Target, a bacterial DUF433 domain-containing protein: MPAVQTGYEHISLDDRKVPIIAGTTMKVVELVQEKIAYGWSAEELHFQHPSLTLGQIYSALAYYADHHDEFDGKIEKVMESVDAMRRSAGPSPLLQRLKAKGLL

Starting antibody Fv: VH: QVQLVESGAEVKKPGSSVKVSCKASGGSVWLSMFSWVRQAPGQGPEWMGGIVIMRGTPKYAPKFQGRVTITADDFAGTVYMELSSLRSEDTAMYYCAKKKLFTGHNYLDVWGKGTTVTVSS VL: QSVLTQPPSVSAAPGQKVTISCSGSSSNIGFNGVSWYQQLPGTAPKLLIYDNNKRASGIPDRFSGSKSGTSATLGITGLQTGDEADYYCGTKDNNNSLTYVFGGGTKLTVL

Structure prediction before any mutation:
């Protein structure tokens, strides 16, 4: 996979021009989605991704901060698809039916 | 185009509680952070607290910690704020407001029309 | 007690220009993007400017914003009588555990 330098230590572009943590398969957008969805700090991200260094995590967050308009639309589109699937499934009606029948 | 509508105006006695609802229409709220902001007569807005809908965990301004409770019903598209131990200085216009969760910067881009809570002594 | 400081009032004639300042600290304006809100009499606040200098959708280009250090400025040119309103700055304050803070507001009078 050819790596394109971004001017940020630890951040490169893959062959599809997607920002990744250099030397890994971790996309910057994936780390950012977790940070926002869970409300995690960089330290919590490090705990959840022990194969990454804090330098790599901070570089990804810095890259996002300087390019957030590029990311926010993509993140929103993905999360809207997740929300649509979640809403079509609804609250777990099978679990609710089982509870009403006393089987749980 | 999400629109936000707070529940109707209320008149309350000191020492009581009030629970205000904020109904969202025209879209899902799961990907939103909601805030409650109040504005006393002749004063600027004051952030009371907020809730990230998908996380379900509220955060409160220190001034209101212990008196305010913010909850949400995601599928109903409704956010609630309950303020307890009411005092006359709690008389204000109360707004719900929201932003998209997945944005790099904070601002409140959608506001409800507001609702008045009057605490009569 | 607003964390962000604004002048209480400003005034100018129709067609003129005004600026409204907002002073904060390194933990808020110095670190985070600043937003500006317009509140017309009897209405909810409306977003004008976000991220220091970006106009919200539908806001005319006679509204502008800037930031320098721990201070932000809202500029309004070509004043119209419909611009009479209260104006508030807002931003995130990192000292208050990721809470949002507003300025005390500036009443704009168009003479």
């Amino acid at each position: 996979m050819p790596a394109v330098q971004t001017g940020y230590e630890h951040i490169s572009l893959d062959d599809r021009k997607v920002p990744i943590i250099a030397g890994t398969t971790m996309k910057v957008v994936e780390l950012v989605q977790e940070k926002i969805a869970y409300g995690w700090s960089a330290e919590e991200l490090h705990f959840q991704h022990p194969s990454l260094t804090l330098g790599q995590i901070y570089s990804a967050l810095a890259y996002y901060a300087d390019h957030h308009d590029e990311f926010d639309g993509k993140i929103e589109k993905v999360m809207e698809s997740v929300d649509a699937m979640r809403r079509s499934a609804g609250p777990s009606p099978l679990l609710q039916r089982l509870k009403a029948k006393g089987l749980l | 185009q999400v629109q936000l509508v707070e529940s109707g105006a209320e008149v309350k006695k000191p020492g009581s509680s009030v629970k205000v609802s904020c109904k969202a229409s025209g879209g899902s709220v799961w990907l939103s952070m909601f805030s409650w902001v109040r504005q006393a007569p002749g004063q600027g807005p004051e952030w009371m607290g907020g809730i990230v809908i998908m996380r379900g965990t509220p955060k409160y301004a220190p001034k209101f910690q212990g008196r305010v409770t913010i909850t949400a019903d995601d599928f109903a598209g409704t956010v609630y704020m309950e303020l307890s131990s009411l005092r006359s200085e709690d008389t204000a216009m109360y707004y719900c407001a929201k932003k998209k969760l997945f944005t790099g910067h904070n601002y409140l881009d959608v506001w409800g029309k507001g609702t008045t809570v009057t605490v009569s002594s | 007690q607003s964390v962000l400081t604004q002048p209480p009032s400003v005034s100018a004639a129709p067609g003129q220009k005004v600026t409204i300042s907002c002073s904060g600290s390194s933990s808020n304006i110095g670190f985070n993007g600043v937003s500006w809100y317009q509140q017309l009499p009897g209405t909810a606040p409306k977003l004008l400017i976000y991220d220091n200098n970006k106009r919200a959708s539908g806001i005319p280009d006679r509204f502008s914003g800037s930031k320098s250090g721990t201070s932000a400025t809202l500029g309004i040119t070509g004043l119209q009588t419909g611009d009479e309103a209260d104006y508030y700055c807002g931003t995130k304050d990192n000292n208050n555990s990721l809470t949002y803070v507003f300025g005390g507001g500036t009443k704009l009078t168009v003479l």

The site is mostly helical, taking in the target's Gln33 to Gly39 and Tyr64 to Pro91. It mixes nonpolar side chains with acidic and basic ones. Antibody residues carry H: (heavy) or L: (light) and are numbered sequentially along each chain, while target residues have no prefix. All structures here are modeled, so every effect on binding is a prediction. Each trial is compared with the parent, the best design so far.

## Trial 1: Both chains

Problem: H:Gly104 makes a backbone hydrogen bond to Asp72, and L:Lys54 a salt bridge to Asp69. What does H:p.Gly104Val + L:p.Lys54Glu do?

Solution: The pair is computed to be neutral and is not kept. H:Val104 lies against Tyr64 and His68, but both original bonds go, as do the H:Asp74–Arg87 and H:His105–His68 contacts. Gains and losses may cancel.

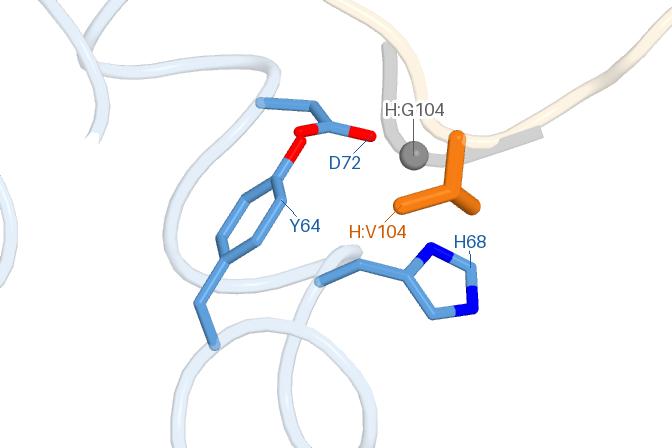
H:p.Gly104Val near Tyr64, His68 and Asp72, with the old side chain gray, the new one orange and target residues blue. In every panel, a dashed line is a polar contact in that particular model; the text goes by what most predictions agree on, which may be fewer bonds.

## Trial 2: Arginine in CDR-H2

Problem: H:Arg55 hydrogen-bonds to the Ile36 backbone and rests on Ala37, Tyr38 and Gly39. How does H:p.Arg55Gly fare?

Solution: It is computed to be unfavorable. No reliable pose emerges, plausibly because glycine has no side chain to reach this stretch.

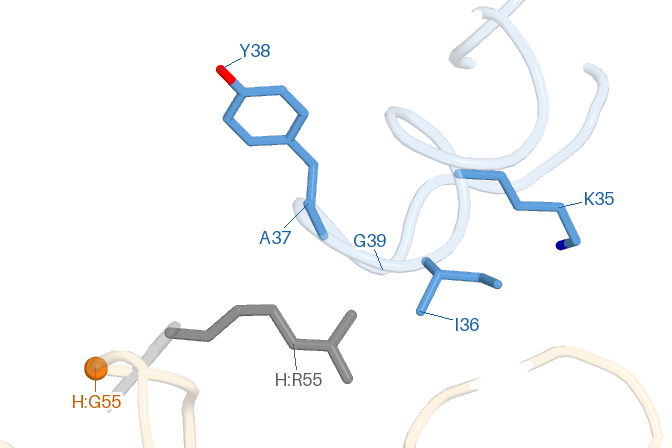
H:p.Arg55Gly laid onto the parent's pose, beside Lys35 to Gly39.

## Trial 3: Leucine in CDR-H3

Problem: H:Leu101 leans on Ile36. What follows from H:p.Leu101Ala?

Solution: The effect is computed to be strongly unfavorable, and the complex cannot be placed with confidence. Alanine is probably too short to cover Ile36 or support the loop.

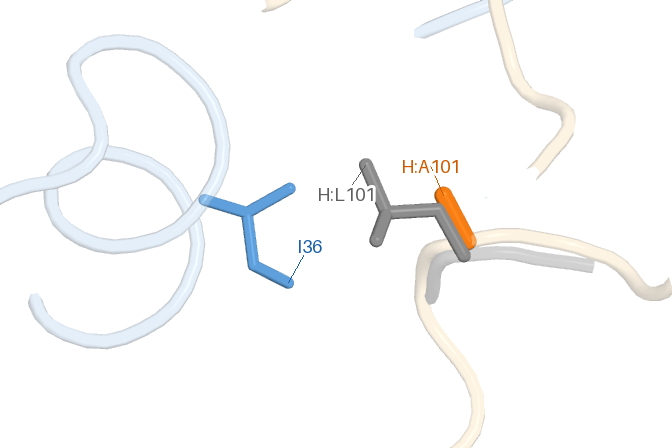
H:p.Leu101Ala beside Ile36.

## Trial 4: A ring at H:104

Problem: H:Gly104 offers Asp72 only its backbone. What happens with H:p.Gly104Phe?

Solution: This swap is computed to be favorable and enters the parent. The hydrogen bond drops out, but the ring covers Tyr64, Ala65 and His68, likely burying surface that glycine leaves open. Nearby, H:Phe102 shifts from Met79 toward Asp72 and Glu76.

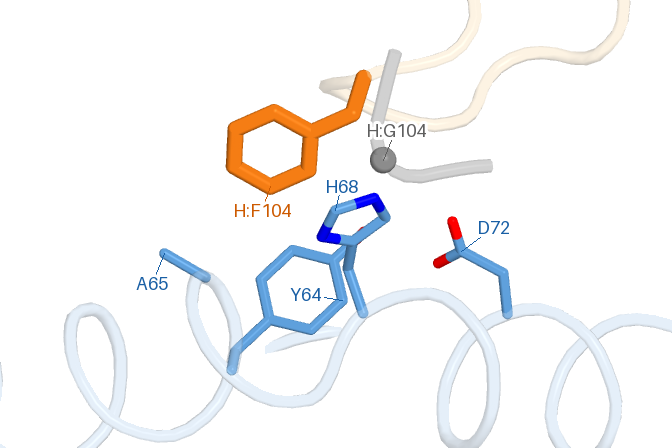
H:p.Gly104Phe with Tyr64, Ala65, His68 and Asp72.

## Trial 5: Tryptophan in CDR-H1

Problem: H:Trp30 spans Val82, Asp83 and Arg86. How does H:p.Trp30Glu compare?

Solution: It is computed to be highly unfavorable, leaving no trustworthy pose. Glutamate gives up the broad ring and may be repelled by Asp83.

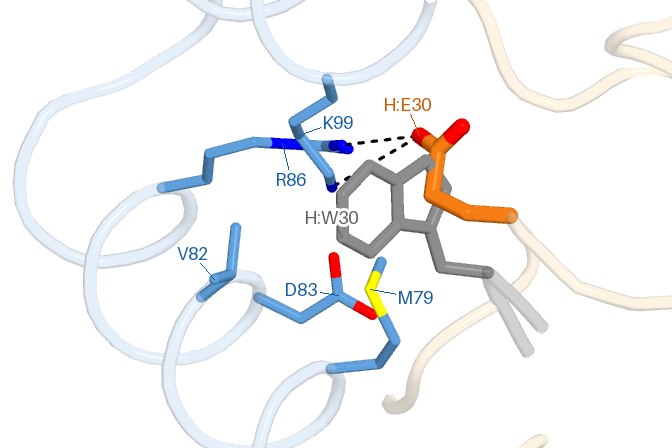
H:p.Trp30Glu near Met79, Val82, Asp83 and Arg86.

## Trial 6: Amide and amine

Problem: H:Leu31 touches Met79, while H:Arg55 bonds to the Ile36 and Ala37 backbone and contacts Ala37 and Tyr38. What comes of H:p.Leu31Asn + H:p.Arg55Lys?

Solution: Together they are computed to be very unfavorable. H:Asn31 still meets Met79, but H:Lys55 only grazes Gly39. Positive charge alone may not replace arginine's hydrogen bonds, though either swap could be responsible.

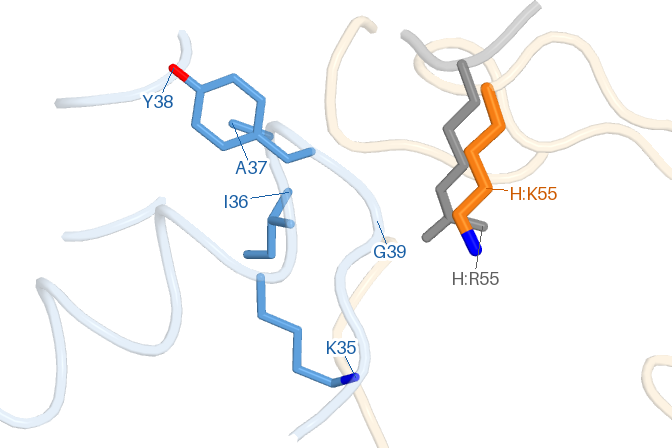
H:p.Arg55Lys beside Lys35 to Gly39.

## Trial 7: Neighbors in CDR-H2

Problem: H:Met54 sits on Ala37, next to the backbone bonds of H:Arg55. What does H:p.Met54Leu + H:p.Arg55Glu bring?

Solution: The result is computed to be sharply unfavorable, with no dependable pose. Glutamate cannot donate hydrogen bonds to backbone carbonyls, a possible cause, but the leucine's share is unknown.

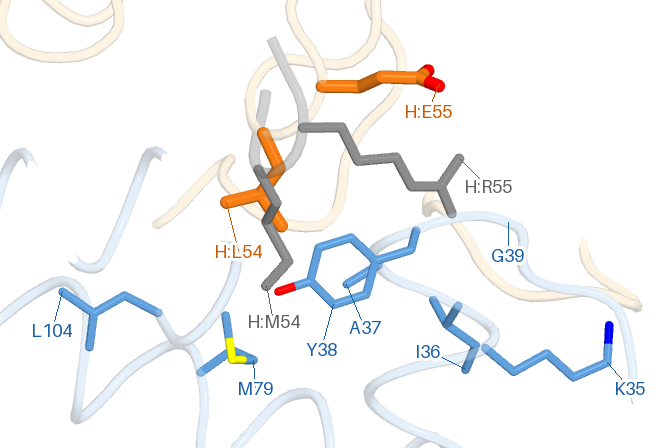
H:p.Met54Leu + H:p.Arg55Glu near Lys35 to Gly39 and Met79.

## Trial 8: Charge at H:31

Problem: H:Leu31 rests against Met79. What is the effect of H:p.Leu31Glu?

Solution: The swap is computed to be strongly unfavorable, and the pose becomes uncertain. A carboxylate probably suits neither the nonpolar Met79 nor the nearby Glu76.

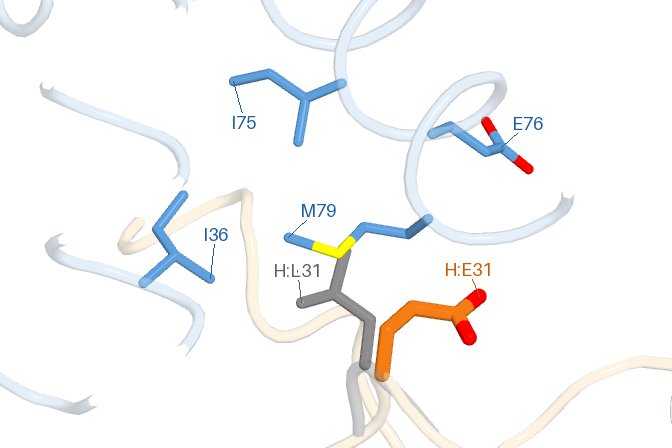
H:p.Leu31Glu with Ile36, Ile75, Glu76 and Met79.

## Trial 9: A hydroxyl at H:102

Problem: H:Phe102 nestles among Ile36, Asp72, Ile75 and Glu76. How does H:p.Phe102Tyr do?

Solution: Tyrosine is computed to be unfavorable. It hydrogen-bonds to Glu76 and still touches Asp72, but leaves both isoleucines. The polar bond apparently does not repay the lost hydrophobic packing.

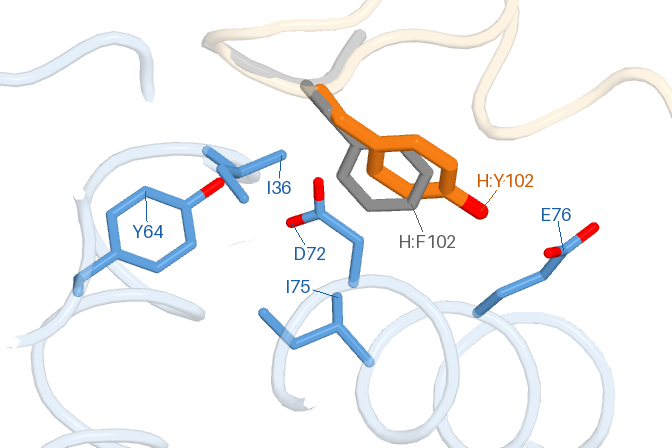
H:p.Phe102Tyr among Ile36, Asp72, Ile75 and Glu76.

## Trial 10: Two heavy-chain loops

Problem: H:Ser28 hydrogen-bonds to Asp83, and H:Arg55 to the Ile36 and Ala37 backbone. What about H:p.Ser28Asp + H:p.Arg55Asn?

Solution: This combination is computed to be very unfavorable. H:Asp28 lands close to the like charges of Glu80 and Asp83, and H:Asn55 keeps only the Ala37 bond. Repulsion and shorter reach may both contribute.

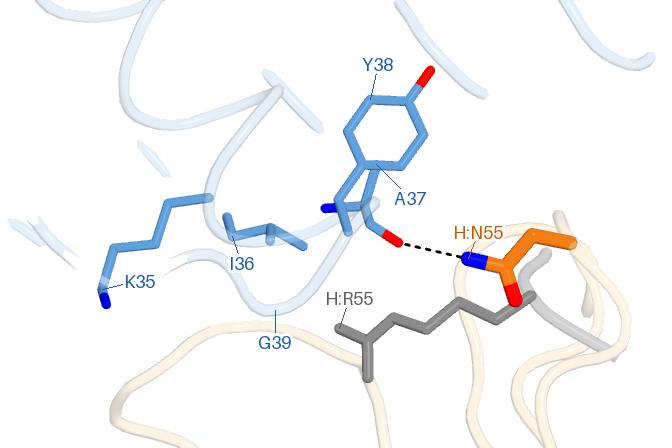
H:p.Arg55Asn beside Lys35 to Gly39.

## Trial 11: Two phenylalanines

Problem: H:Phe102 contacts Ile36, Asp72, Ile75 and Glu76, and H:Phe104 covers Tyr64, Ala65 and His68. Where does H:p.Phe102Trp + H:p.Phe104Met lead?

Solution: The change is computed to be heavily unfavorable, and no convincing pose results. Tryptophan may crowd its niche, or methionine may miss the ring's flat contact; the two cannot be separated.

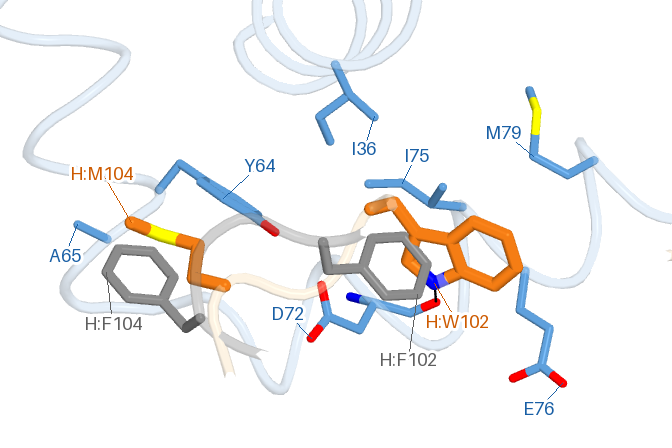
H:p.Phe102Trp + H:p.Phe104Met near Ile36, Tyr64, Ala65, Asp72 and Ile75.

## Trial 12: Serine at H:104

Problem: H:Phe104 lies across Tyr64, Ala65 and His68. What does H:p.Phe104Ser change?

Solution: Serine is computed to be unfavorable. It bonds to His68 and restores the backbone bond to Asp72, yet uncovers Tyr64 and Ala65. As at H:102, packing seems worth more than added hydrogen bonds.

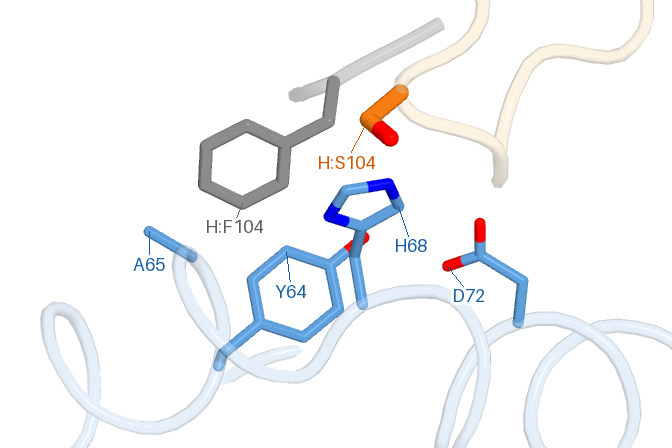
H:p.Phe104Ser with Tyr64, Ala65, His68 and Asp72.

## Trial 13: Proline and threonine

Problem: H:Pro58 has no lasting target contact, and H:Thr103 only brushes Lys35, Ile36 and Tyr64. How does H:p.Pro58Thr + H:p.Thr103Ser fare?

Solution: The pair is computed to be favorable, and both swaps join the parent. H:Thr58 makes no steady contact, and H:Ser103 skims Tyr64 and Asp72. Elsewhere, H:Leu31 gains Glu80 and Asp83 and H:Phe102 gains Gln33, while H:Asp74 loses Arg87. The benefit may be indirect, and neither swap can be credited alone.

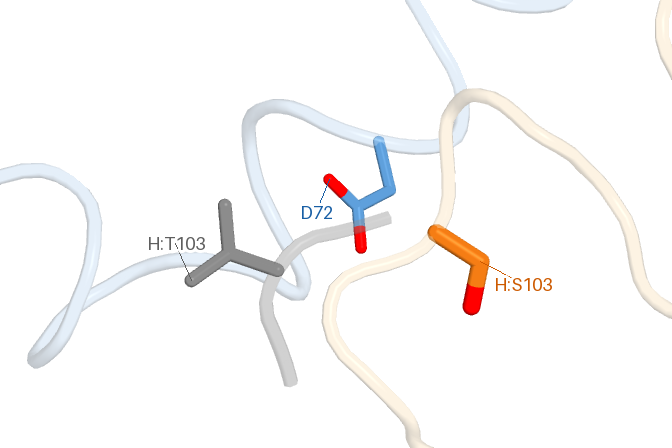
H:p.Thr103Ser near Asp72, with the old binder laid onto the new pose.

## Trial 14: Glycine at H:103

Problem: H:Ser103 lightly touches Tyr64 and Asp72. What happens with H:p.Ser103Gly?

Solution: Glycine here is computed to be strongly unfavorable. It holds no steady contact, H:Phe102 loses Gln33 and Ala37, and H:Leu31 loses Asp83. Serine's faint contacts hardly explain so large an effect; glycine may loosen the loop.

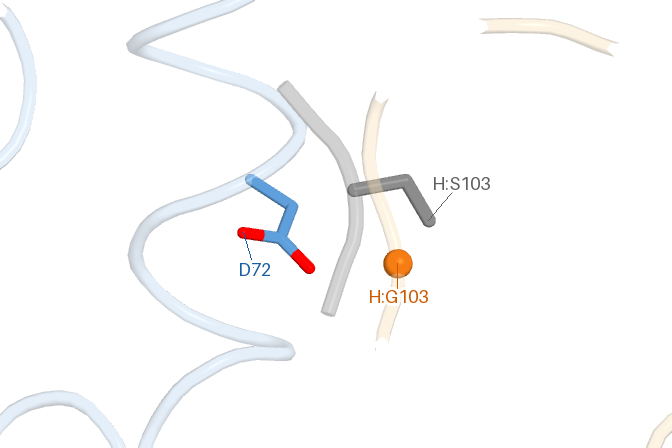
H:p.Ser103Gly near Asp72.

## Trial 15: Isoleucine at H:52

Problem: H:Val52 has no consistent contact with the target. What does H:p.Val52Ile do?

Solution: It is computed to be favorable and is carried into the parent. H:Ile52 just reaches Ile36 to Gly39, and H:Thr57 gains a hydrogen bond to the Tyr38 backbone, although H:Met54 and H:Phe102 leave Ala37. The extra carbon may reseat CDR-H2.

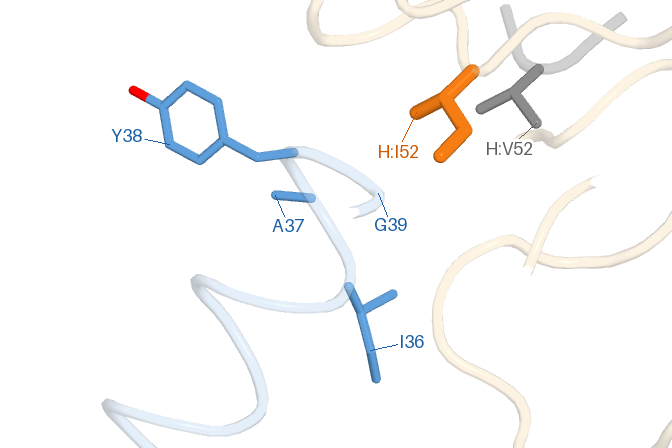
H:p.Val52Ile beside Ile36, Ala37, Tyr38 and Gly39.

## Trial 16: A branched chain at H:30

Problem: H:Trp30 covers Met79, Val82, Asp83 and Arg86. How does H:p.Trp30Ile compare?

Solution: The swap is computed to be unfavorable. Isoleucine retains Asp83 and Arg86 but loses Met79 and Val82. Together with the glutamate result, this suggests that the position needs breadth as well as nonpolar character.

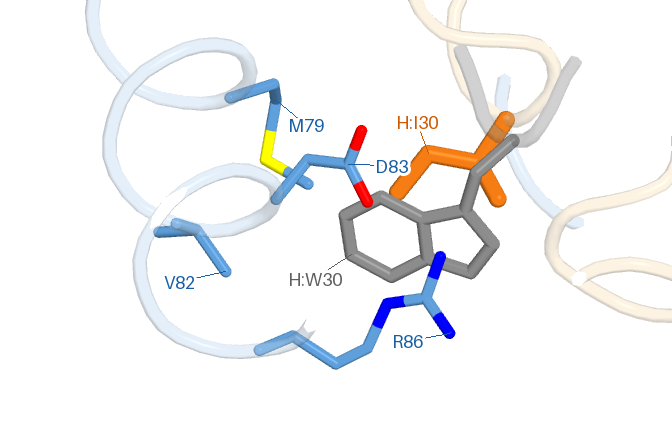
H:p.Trp30Ile with Met79, Val82, Asp83 and Arg86.

## Trial 17: Arginine at H:59

Problem: H:Lys59 makes no stable target contact. What follows from H:p.Lys59Arg?

Solution: Its effect is computed to be neutral, so the parent stands. H:Arg59 hydrogen-bonds to the Gly39 backbone, but a bond at the rim may gain little over one to water.

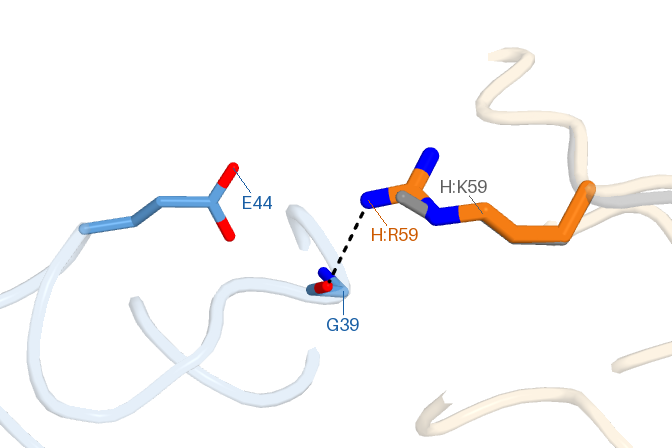
H:p.Lys59Arg near Gly39 and Glu44.

## What the target wants

The best design comes from trial 15 and carries H:p.Val52Ile + H:p.Pro58Thr + H:p.Thr103Ser + H:p.Gly104Phe. It is computed to be far more favorable than the start, with moderate confidence in its modeled interface.

Final antibody Fv: VH: QVQLVESGAEVKKPGSSVKVSCKASGGSVWLSMFSWVRQAPGQGPEWMGGIIIMRGTTKYAPKFQGRVTITADDFAGTVYMELSSLRSEDTAMYYCAKKKLFSFHNYLDVWGKGTTVTVSS VL: QSVLTQPPSVSAAPGQKVTISCSGSSSNIGFNGVSWYQQLPGTAPKLLIYDNNKRASGIPDRFSGSKSGTSATLGITGLQTGDEADYYCGTKDNNNSLTYVFGGGTKLTVL

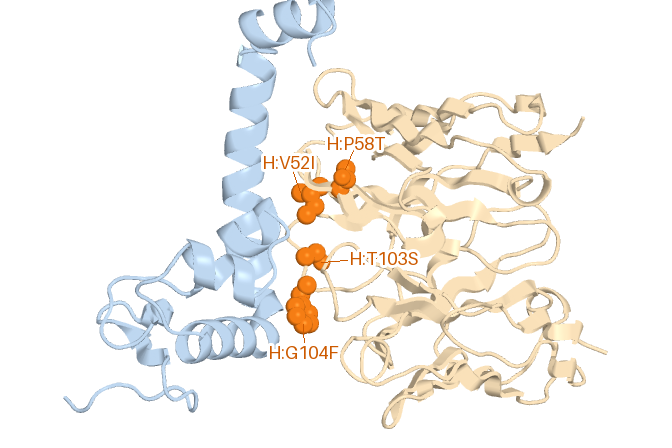
The final complex, with the target pale blue, the antibody pale orange and side chains that differ from the start as orange spheres.

The predictions favor a heavy-chain interface built on large nonpolar side chains. In CDR-H3, that means H:Leu101 on Ile36, H:Phe102 against Ile36, Ile75 and Met79, and H:Phe104 over Tyr64, Ala65 and His68. In CDR-H1, it means the broad H:Trp30 across Met79 to Arg86, with H:Leu31 beside it. Near Tyr38, they favor isoleucine at H:52 and keeping arginine at H:55. Serine at H:103 is favored over glycine, and over threonine in the company of H:Thr58. Salt bridges from H:Lys100 to Glu76, H:Asp74 to Arg86 and H:Asp73 to Lys99 complete the modeled interface, though no swap tests them directly.

The predictions argue against acidic side chains facing the Glu76 to Asp83 stretch, glycine at H:55 or H:103, shrinking the nonpolar anchors, and trading ring packing for a hydrogen bond.